The target is HSP-1, a seminal plasma protein from the horse (Equus caballus). Its site combines aromatic side chains, mostly on strands, with loops that carry both hydrophobic and charged residues.

Target sequence: DLQTTGADHSATVNPDQQLIMTKHSATVTPENKCVFPFNYRGYRYYDCTRTDSFYRWCSLTGTYSGSWKYCAATDYAKCAFPFVYRGQTYDRCTTDGSLFRISWCSVTPNYDHHGAWKYC

The binder is an antibody Fv, starting from: VH: EVQLVQSGAEVKKPGSSVKVSCKASGGTFSDSEISWVRQAPGQGLEWMGVIFLLLDTTNYAQKFQGRVTITADESTSTAYMELSSLRSEDTAVYYCARADHTSGDGPSWGQGTLVTVSS VL: NFMLTQPHSVSESPGKTVTISCTRSSGSIGSGYVQWYQQRPGSAPTTVIYEYDKRPSGVPDRFSGSIDSSSNSASLTISGLKTEDEADYYCQSVDASRRVMVFGGGTKLTVL

Computed backbone of the complex, before any changes:
């Protein structure tokens, strides 16, 4: 059971990596959690990606530096309510703008600026 | 803007298969909804199927079920359509089209790929 | 699935207005967005109207779209007709419950 104080960073690809605690130790509770958005090779990602991978993964830091994990179901970005789409505020999933009428939501408060979304 | 660039024309013999590519640039590929549509000489547009990249699922028109396979490679931002057991009536221009709520200006179309099936 | 029926051809003189209809055979026209595509000979289709009545950037405002629930149809209207508008026009909608796309048969517009 790993603990880190105020840090949400642990590398799954480096499972043995730990913060080196000095004699001024604090309770450290590491969480192996995706950080969204993250920057990777010049692009910003608001959800798990298949870029350079067969499986979806995420960075554990806001700028990718070698710490990453494969995404489990609970790691994917969640709907951000309320969100703005075409200048309108949404408090729930919508089919607006979807050609095939498939329900979706923004994963940021401002879809018009970020364009990050998921199906519901 | 989103651009879709397709592979070059192909000449095929009956009974063979063809695989047409559609490379996307601009926008985010991984959340694309990409349809394939064909047009025989002098005829209208005929939808073949769609891939929903975020769902990792496809849906095919009943006419092509069993002969068409639509796939994608996210690492190269490329969608593919493979049509098997070709016959002369499969001679057509094949288009890819992207249409989802992220498009902003409605569907974008590739330039088309002529597939000629002749003995 | 439903069908979308368009007139086979329409013609009109430069400067005039033409309307191309697109009638849905079953289910409501309002249950699936209607797009309109222009296709010039030898070229890929391009979108002139999406989501019933929206124009993409760069499409002149003389192109407009509408729907009419009483006739269960969509319409593309082109005012101030120009010779460069001579093309084939297709309407398209979706059967959302089946996740299939449906095209109309196309209308050849002649400008004379």
């Amino acid at each position: 059971d790993l603990q880190t104080t105020g840090a949400d960073h642990s590398a799954t690809v480096n499972p043995d990596q730990q913060l080196i605690m000095t004699k001024h130790s604090a309770t450290v509770t590491p969480e192996n959690k995706c950080v969204f958005p993250f920057n990777y090779r010049g692009y910003r990602y608001y959800d798990c990606t298949r870029t350079d991978s067969f499986y979806r993964w995420c960075s554990l830091t806001g700028t990718y530096s070698g710490s990453w994990k494969y995404c489990a179901a609970t790691d994917y970005a969640k709907c951000a309510f309320p969100f703005v789409y075409r200048g309108q505020t949404y408090d729930r999933c919508t089919t607006d703008g979807s050609l095939f009428r498939i329900s979706w939501c923004s994963v940021t408060p401002n879809y018009d600026h970020h364009g990050a979304w998921k199906y519901c | 803007e989103v651009q879709l660039v397709q592979s070059g024309a192909e000449v095929k013999k009956p009974g063979s298969s063809v695989k047409v590519s559609c490379k996307a640039s601009g926008g985010t590929f991984s959340d694309s909804e990409i349809s394939w549509v064909r047009q025989a000489p002098g005829q209208g547009l005929e939808w073949m199927g769609v891939i929903f990249l975020l769902l990792d699922t496809t849906n095919y028109a009943q006419k092509f079920q069993g002969r068409v396979t639509i796939t994608a490679d996210e690492s190269t931002s490329t969608a593919y359509m493979e049509l098997s057991s070709l016959r002369s009536e499969d001679t057509a221009v094949y288009y890819c089209a992207r249409a989802d709520h992220t498009s902003g200006d409605g569907p974008s179309w590739g330039q088309g790929t002529l597939v000629t099936v002749s003995s | 699935n439903f069908m979308l029926t368009q007139p086979h051809s329409v013609s009109e003189s430069p400067g005039k207005t033409v309307t191309i209809s697109c009638t849905r055979s079953s289910g409501s026209i309002g249950s699936g967005y209607v797009q309109w595509y222009q296709q010039r000979p030898g070229s890929a289709p391009t979108t002139v109207i999406y989501e019933y009545d929206k124009r993409p950037s760069g499409v002149p405002d003389r192109f407009s779209g509408s729907i009419d629930s009483s006739s269960n149809s969509a319409s593309l209207t082109i005012s101030g007709l120009k010779t460069e508008d001579e093309a084939d026009y297709y309407c398209q909608s979706v059967d959302a419950s089946r996740r299939v796309m449906v095209f109309g048969g196309g209308t050849k517009l002649t400008v004379l």

Every structure and outcome here comes from computation, and none has been measured. Binder residues are marked HC (heavy chain) or LC (light chain), and unmarked residues belong to the target. Numbering runs sequentially along each chain, without an antibody scheme.

## Step 1

Q: HC L54, in CDR-H2, rests against W117 and Y119, while LC Y52 grazes R101. What does HC L54I + LC Y52E do?

A: The modelled interface deteriorates sharply, and the starting design stays. HC I54 keeps both aromatic neighbours and its backbone hydrogen-bonds to R56, but LC E52 finds no steady partner. Losses elsewhere include the salt bridge from HC D56 to R50. Either branching near the backbone or removal of the tyrosine ring could be responsible.

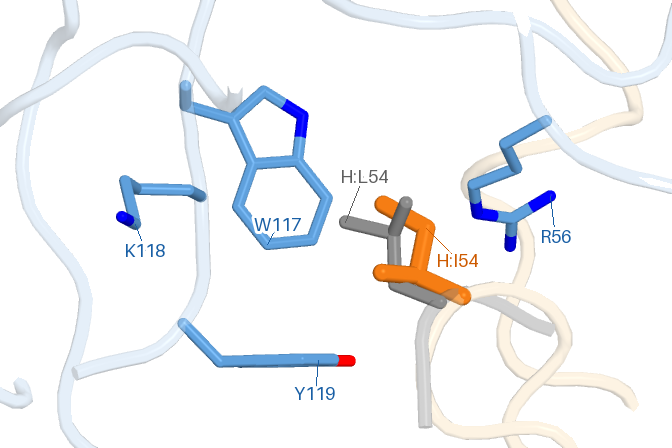
HC L54I near R56, W117, K118 and Y119, with the old side chain gray, the new one orange and target residues blue. The close-ups each come from a single predicted structure, whose polar contacts are dashed; the text counts only contacts that most of the models share.

## Step 2

Q: LC Y33, in CDR-L1, lies against G97 and S98 and hydrogen-bonds to the G97 backbone. LC K54 sits near R86, another positive charge. How does LC Y33S + LC K54E fare?

A: It ranks worse than the start and is dropped. LC S33 bonds to the L99 backbone but gives up the ring's packing, and LC E54 hardly reaches R86. Uncovering the target loop may cost more than relieving the charge repulsion gains.

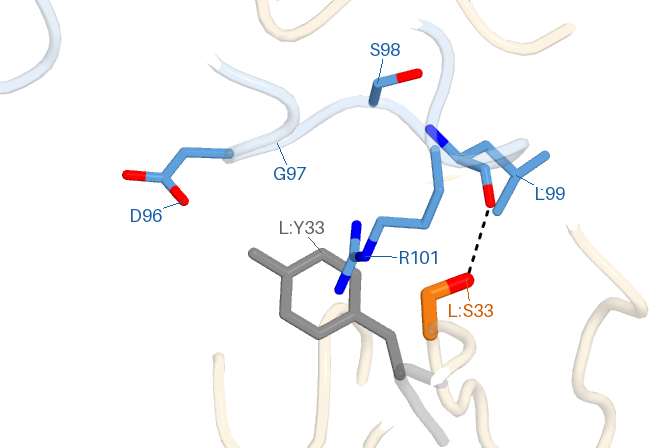
LC Y33S beside target residues D96, G97, S98, L99 and R101.

## Step 3

Q: HC T102, in CDR-H3, leans on W117. What follows from the single swap HC T102G?

A: The design comes out ahead in the prediction and becomes the best design so far. Glycine only brushes Y85, G97 and Y111, but its neighbours adjust. HC H101 trades packing against Y85 and G97 for a backbone hydrogen bond to Y111, HC A99 meets L99, and LC Y33 meets R101. Removing the branched side chain probably lets CDR-H3 settle more comfortably.

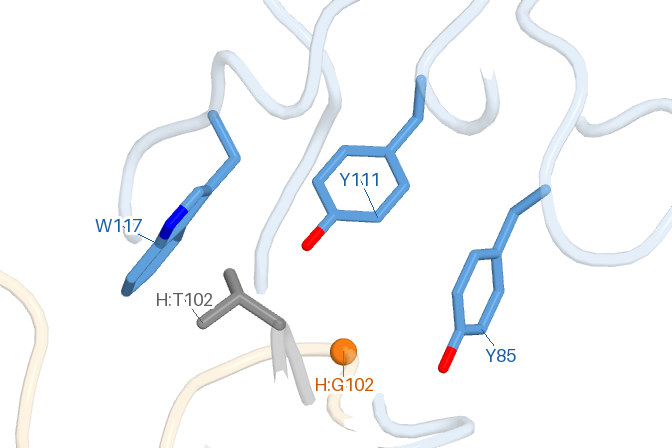
HC T102G with target residues Y85, Y111 and W117.

## Step 4

Q: HC G102 makes only those light contacts, and LC R99, in CDR-L3, rests on I102. What is the effect of HC G102N + LC R99M?

A: The ranking is about the same, so neither swap is kept. HC N102 nestles against Y85, W104 and Y111, with hydrogen bonds to Y85, G97 and W104, and LC M99 still touches I102. However, HC H101 loses W104 and Y111, which suggests that one residue simply takes over its neighbour's work.

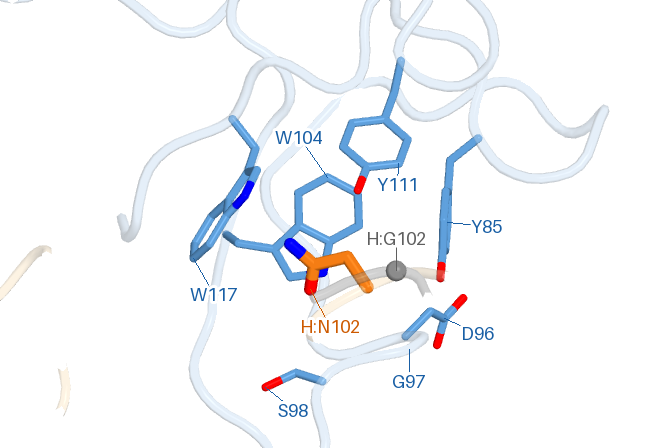
HC G102N among target residues including Y85, G97, W104 and Y111.

## Step 5

Q: HC F52, in CDR-H2, contacts F100 and I102, and LC M101, in CDR-L3, contacts L99 and F100. Where does HC F52M + LC M101W land?

A: It comes out behind in the prediction and is set aside. LC W101 keeps the same partners, but HC M52 no longer reaches I102, and HC E33 loses its hydrogen bond to Y119. A flexible methionine may cover this hydrophobic patch less well than a ring, or the bulky tryptophan may displace its neighbours.

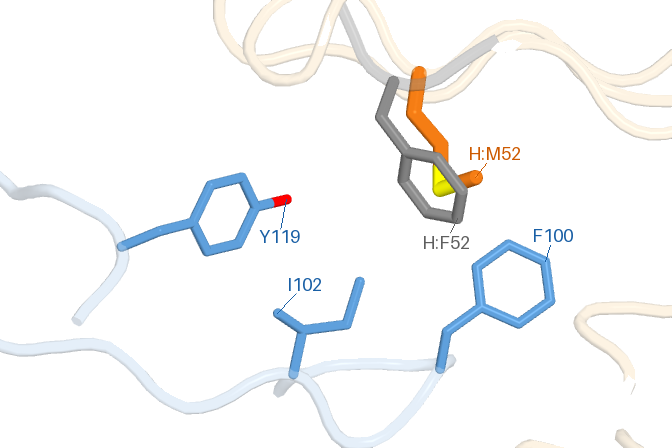
HC F52M with target residues F100, I102 and Y119.

## Step 6

Q: LC A96, in CDR-L3, sits against R101. What happens when LC A96G removes its methyl group?

A: The prediction is essentially level, and alanine stays. Glycine just skims F100 and R101, and HC A99 loses touch with L99. Neither lost packing contact appears to matter much.

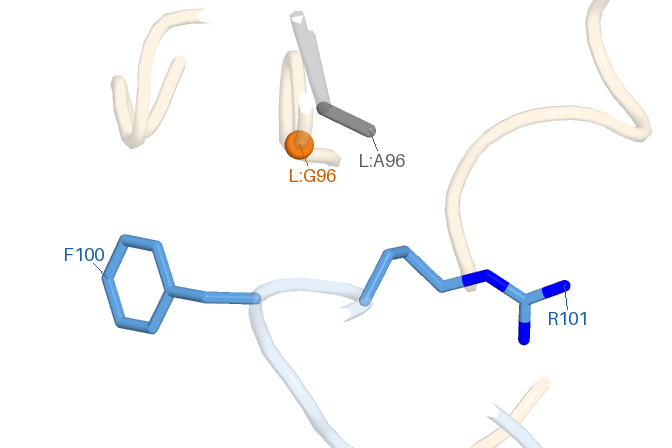
LC A96G next to target residues F100 and R101.

## Step 7

Q: HC L54 still lies on W117 and Y119, while HC P107, in CDR-H3, has no stable target contact. How does HC L54N + HC P107E compare?

A: It roughly ties with the best design so far and is not adopted. HC N54 touches both rings, and HC E107 only grazes L99. This aromatic surface seems to accept a polar side chain of about leucine's size, although the two swaps could be offsetting each other.

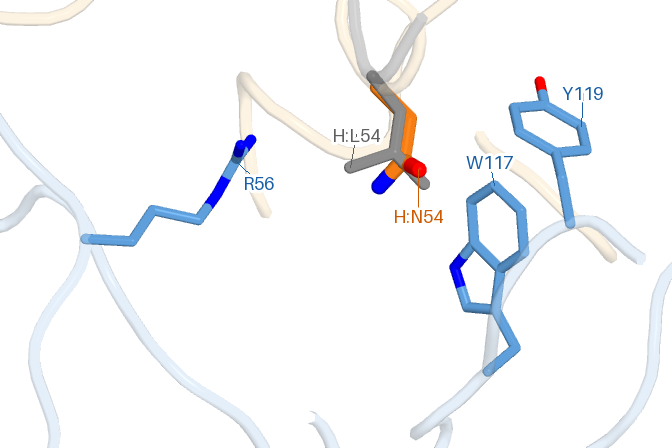
HC L54N near target residues R56, W117 and Y119.

## Step 8

Q: HC L54 has the same aromatic partners, and LC R98, in CDR-L3, makes no lasting contact. What comes of HC L54M + LC R98S?

A: The pair is predicted to strengthen binding, and both swaps carry forward. HC M54 lies on W117 and Y119 as leucine does, and LC S98 has no steady partner, so the contacts do not explain the gain. Methionine may mould better to the rings, or shedding a positive charge may suit this arginine-rich site.

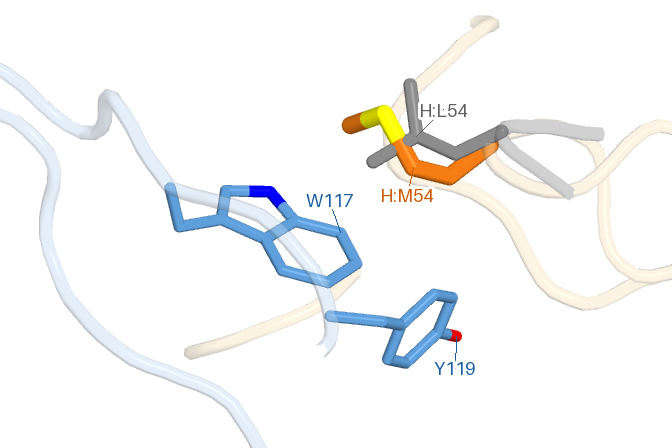
HC L54M against target residues W117 and Y119, with the old binder laid onto the new pose.

## Step 9

Q: HC F52 touches F100 and I102. LC Y33 now covers G97, S98 and R101, hydrogen-bonding to R101 and the G97 backbone. What does HC F52Y + LC Y33S do?

A: The modelled interface deteriorates, and the pair is discarded. HC Y52 keeps both partners, whereas LC S33 makes only glancing contact with L99 and R101. The HC D56 salt bridge to R50 also disappears. Both designs with this serine fall behind, which points to the missing tyrosine, though neither tests that swap alone.

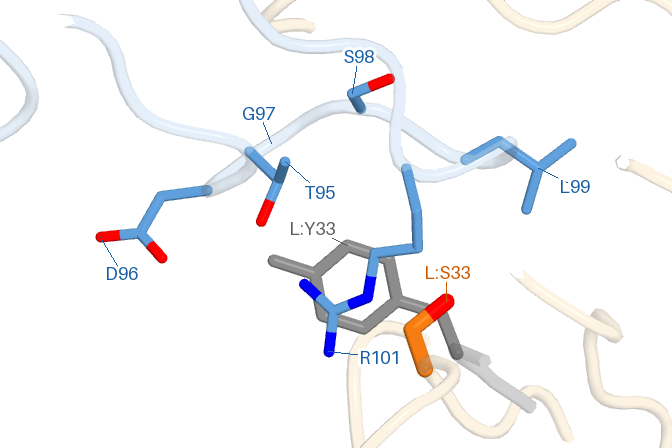
LC Y33S along target residues T95 to L99 and R101.

## Step 10

Q: HC H101, in CDR-H3, sits among W104, Y111 and W117, with its backbone bonded to Y111. How does HC H101A fare?

A: This swap is predicted to weaken binding, so histidine remains. Alanine retains the backbone bond and touches both tryptophans, but loses the packing against Y111. A methyl group probably fills this aromatic pocket less fully than a flat imidazole ring.

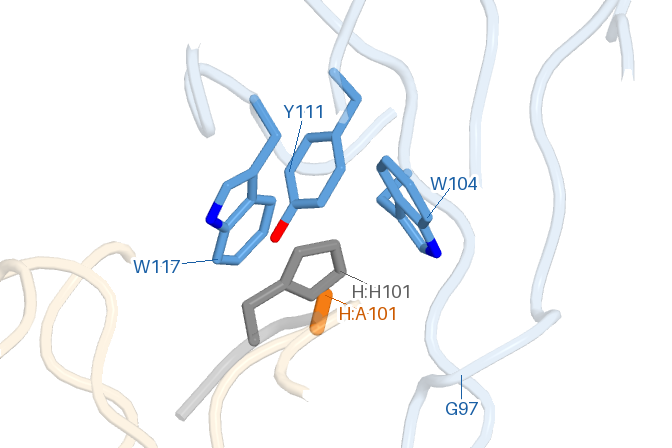
HC H101A with target residues G97, W104, Y111 and W117.

## Step 11

Q: The backbone of HC S103, in CDR-H3, hydrogen-bonds to R86, which the framework residue LC Y50 also brushes. What is the result of HC S103Q + LC Y50D?

A: The ranking hardly moves, and the best design so far stands. HC Q103 only skims R86, and LC D50 forms no steady contact despite its complementary charge. A new bond from the HC G102 backbone to Y85 may help offset the lost R86 bond and the lost salt bridge between HC D56 and R50.

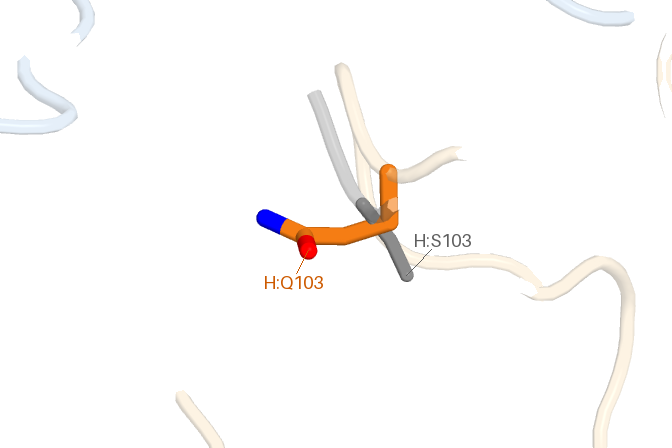
HC S103Q, with no target residue close enough to be drawn.

## Step 12

Q: HC L55, in CDR-H2, leans on Y119, and LC A96 on R101. Where does HC L55N + LC A96G rank?

A: It ranks better, and both swaps are kept. HC N55 still meets Y119, LC G96 lightly touches F100 and R101, and HC E33 loses its bond to Y119. Since the glycine alone is neutral in step 6, the asparagine is the likelier cause, though the surrounding design has changed. The contacts offer no clear reason; perhaps a polar amide suits a partly exposed position.

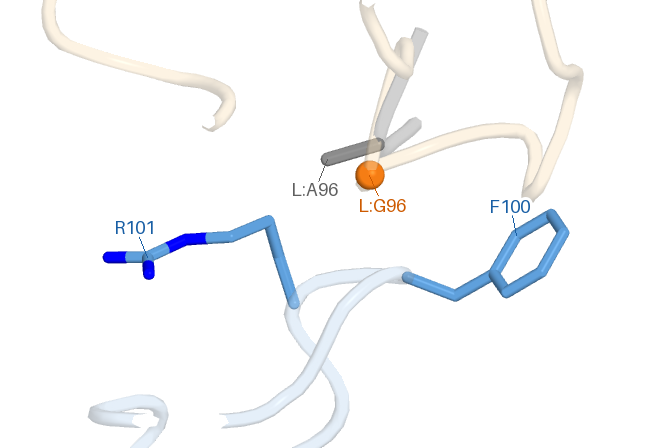
LC A96G beside target residues F100 and R101.

## Step 13

Q: HC G102 grazes Y85, R86, G97 and Y111. What happens with HC G102V?

A: The design comes out behind in the prediction, so glycine stays. Valine presses against Y85, G97, S98, W104 and Y111 and its backbone bonds to Y85, yet HC S103 loses its bond to R86. Valine and threonine both branch at the first side-chain carbon and both trail glycine, while asparagine appears tolerated. Such branching may strain the loop more than extra contacts can repay.

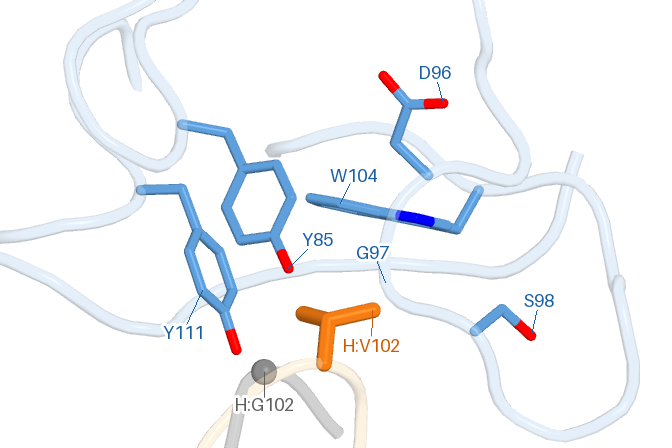
HC G102V among target residues including Y85, G97, S98, W104 and Y111.

## Step 14

Q: In CDR-L3, LC Q92 just reaches L99, and LC G96 skims F100 and R101. What does LC Q92W + LC G96W bring?

A: It ranks far worse and is not kept. LC W92 lies against L99 and LC W96 against R101, and further contacts appear nearby, so the contacts alone do not account for the drop. Two large rings may crowd CDR-L3 or distort its fit to the target loop.

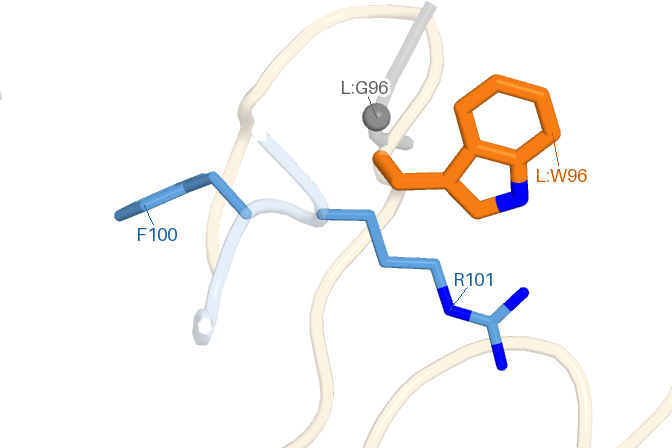
LC G96W with target residues F100 and R101.

## The resulting design

The best design overall carries HC L54M + HC L55N + HC T102G + LC A96G + LC R98S. It ranks far better than the start, and its interface is predicted with confidence.

Final sequence: VH: EVQLVQSGAEVKKPGSSVKVSCKASGGTFSDSEISWVRQAPGQGLEWMGVIFLMNDTTNYAQKFQGRVTITADESTSTAYMELSSLRSEDTAVYYCARADHGSGDGPSWGQGTLVTVSS VL: NFMLTQPHSVSESPGKTVTISCTRSSGSIGSGYVQWYQQRPGSAPTTVIYEYDKRPSGVPDRFSGSIDSSSNSASLTISGLKTEDEADYYCQSVDGSSRVMVFGGGTKLTVL

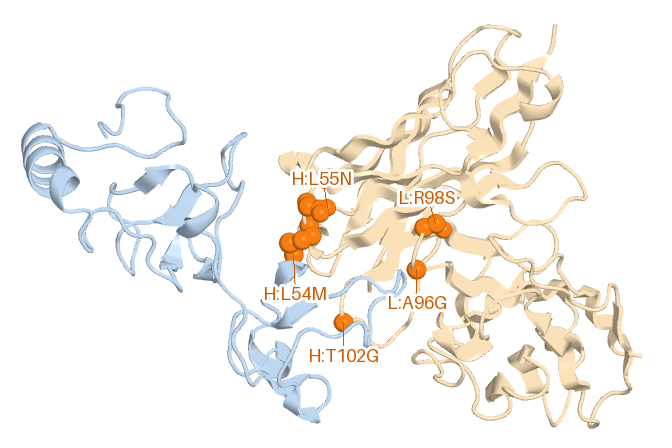
The whole final complex, with the target pale blue, the binder pale orange and side chains that differ from the start as orange spheres.

The predictions favor rings at three binder positions: histidine at HC 101 among W104, Y111 and W117, tyrosine at LC 33 across G97, S98 and R101, and phenylalanine at HC 52 on F100 and I102. Only the histidine is tested alone. Around them, the hydrophobic HC V50, LC V94 and LC M101 gather on F100, and HC D31 hydrogen-bonds to W117. The acidic HC D56 and LC E51 pair with R50 and R86, respectively.

The predictions also favor glycine at HC 102 and, each as part of a pair of swaps, methionine at HC 54 over W117 and Y119 and asparagine at HC 55 beside Y119. They argue against threonine or valine at HC 102, against shrinking the three rings, and against tryptophans at LC 92 and LC 96 together. At this site, leaving the binder's loops room to settle appears to count for more than adding contacts.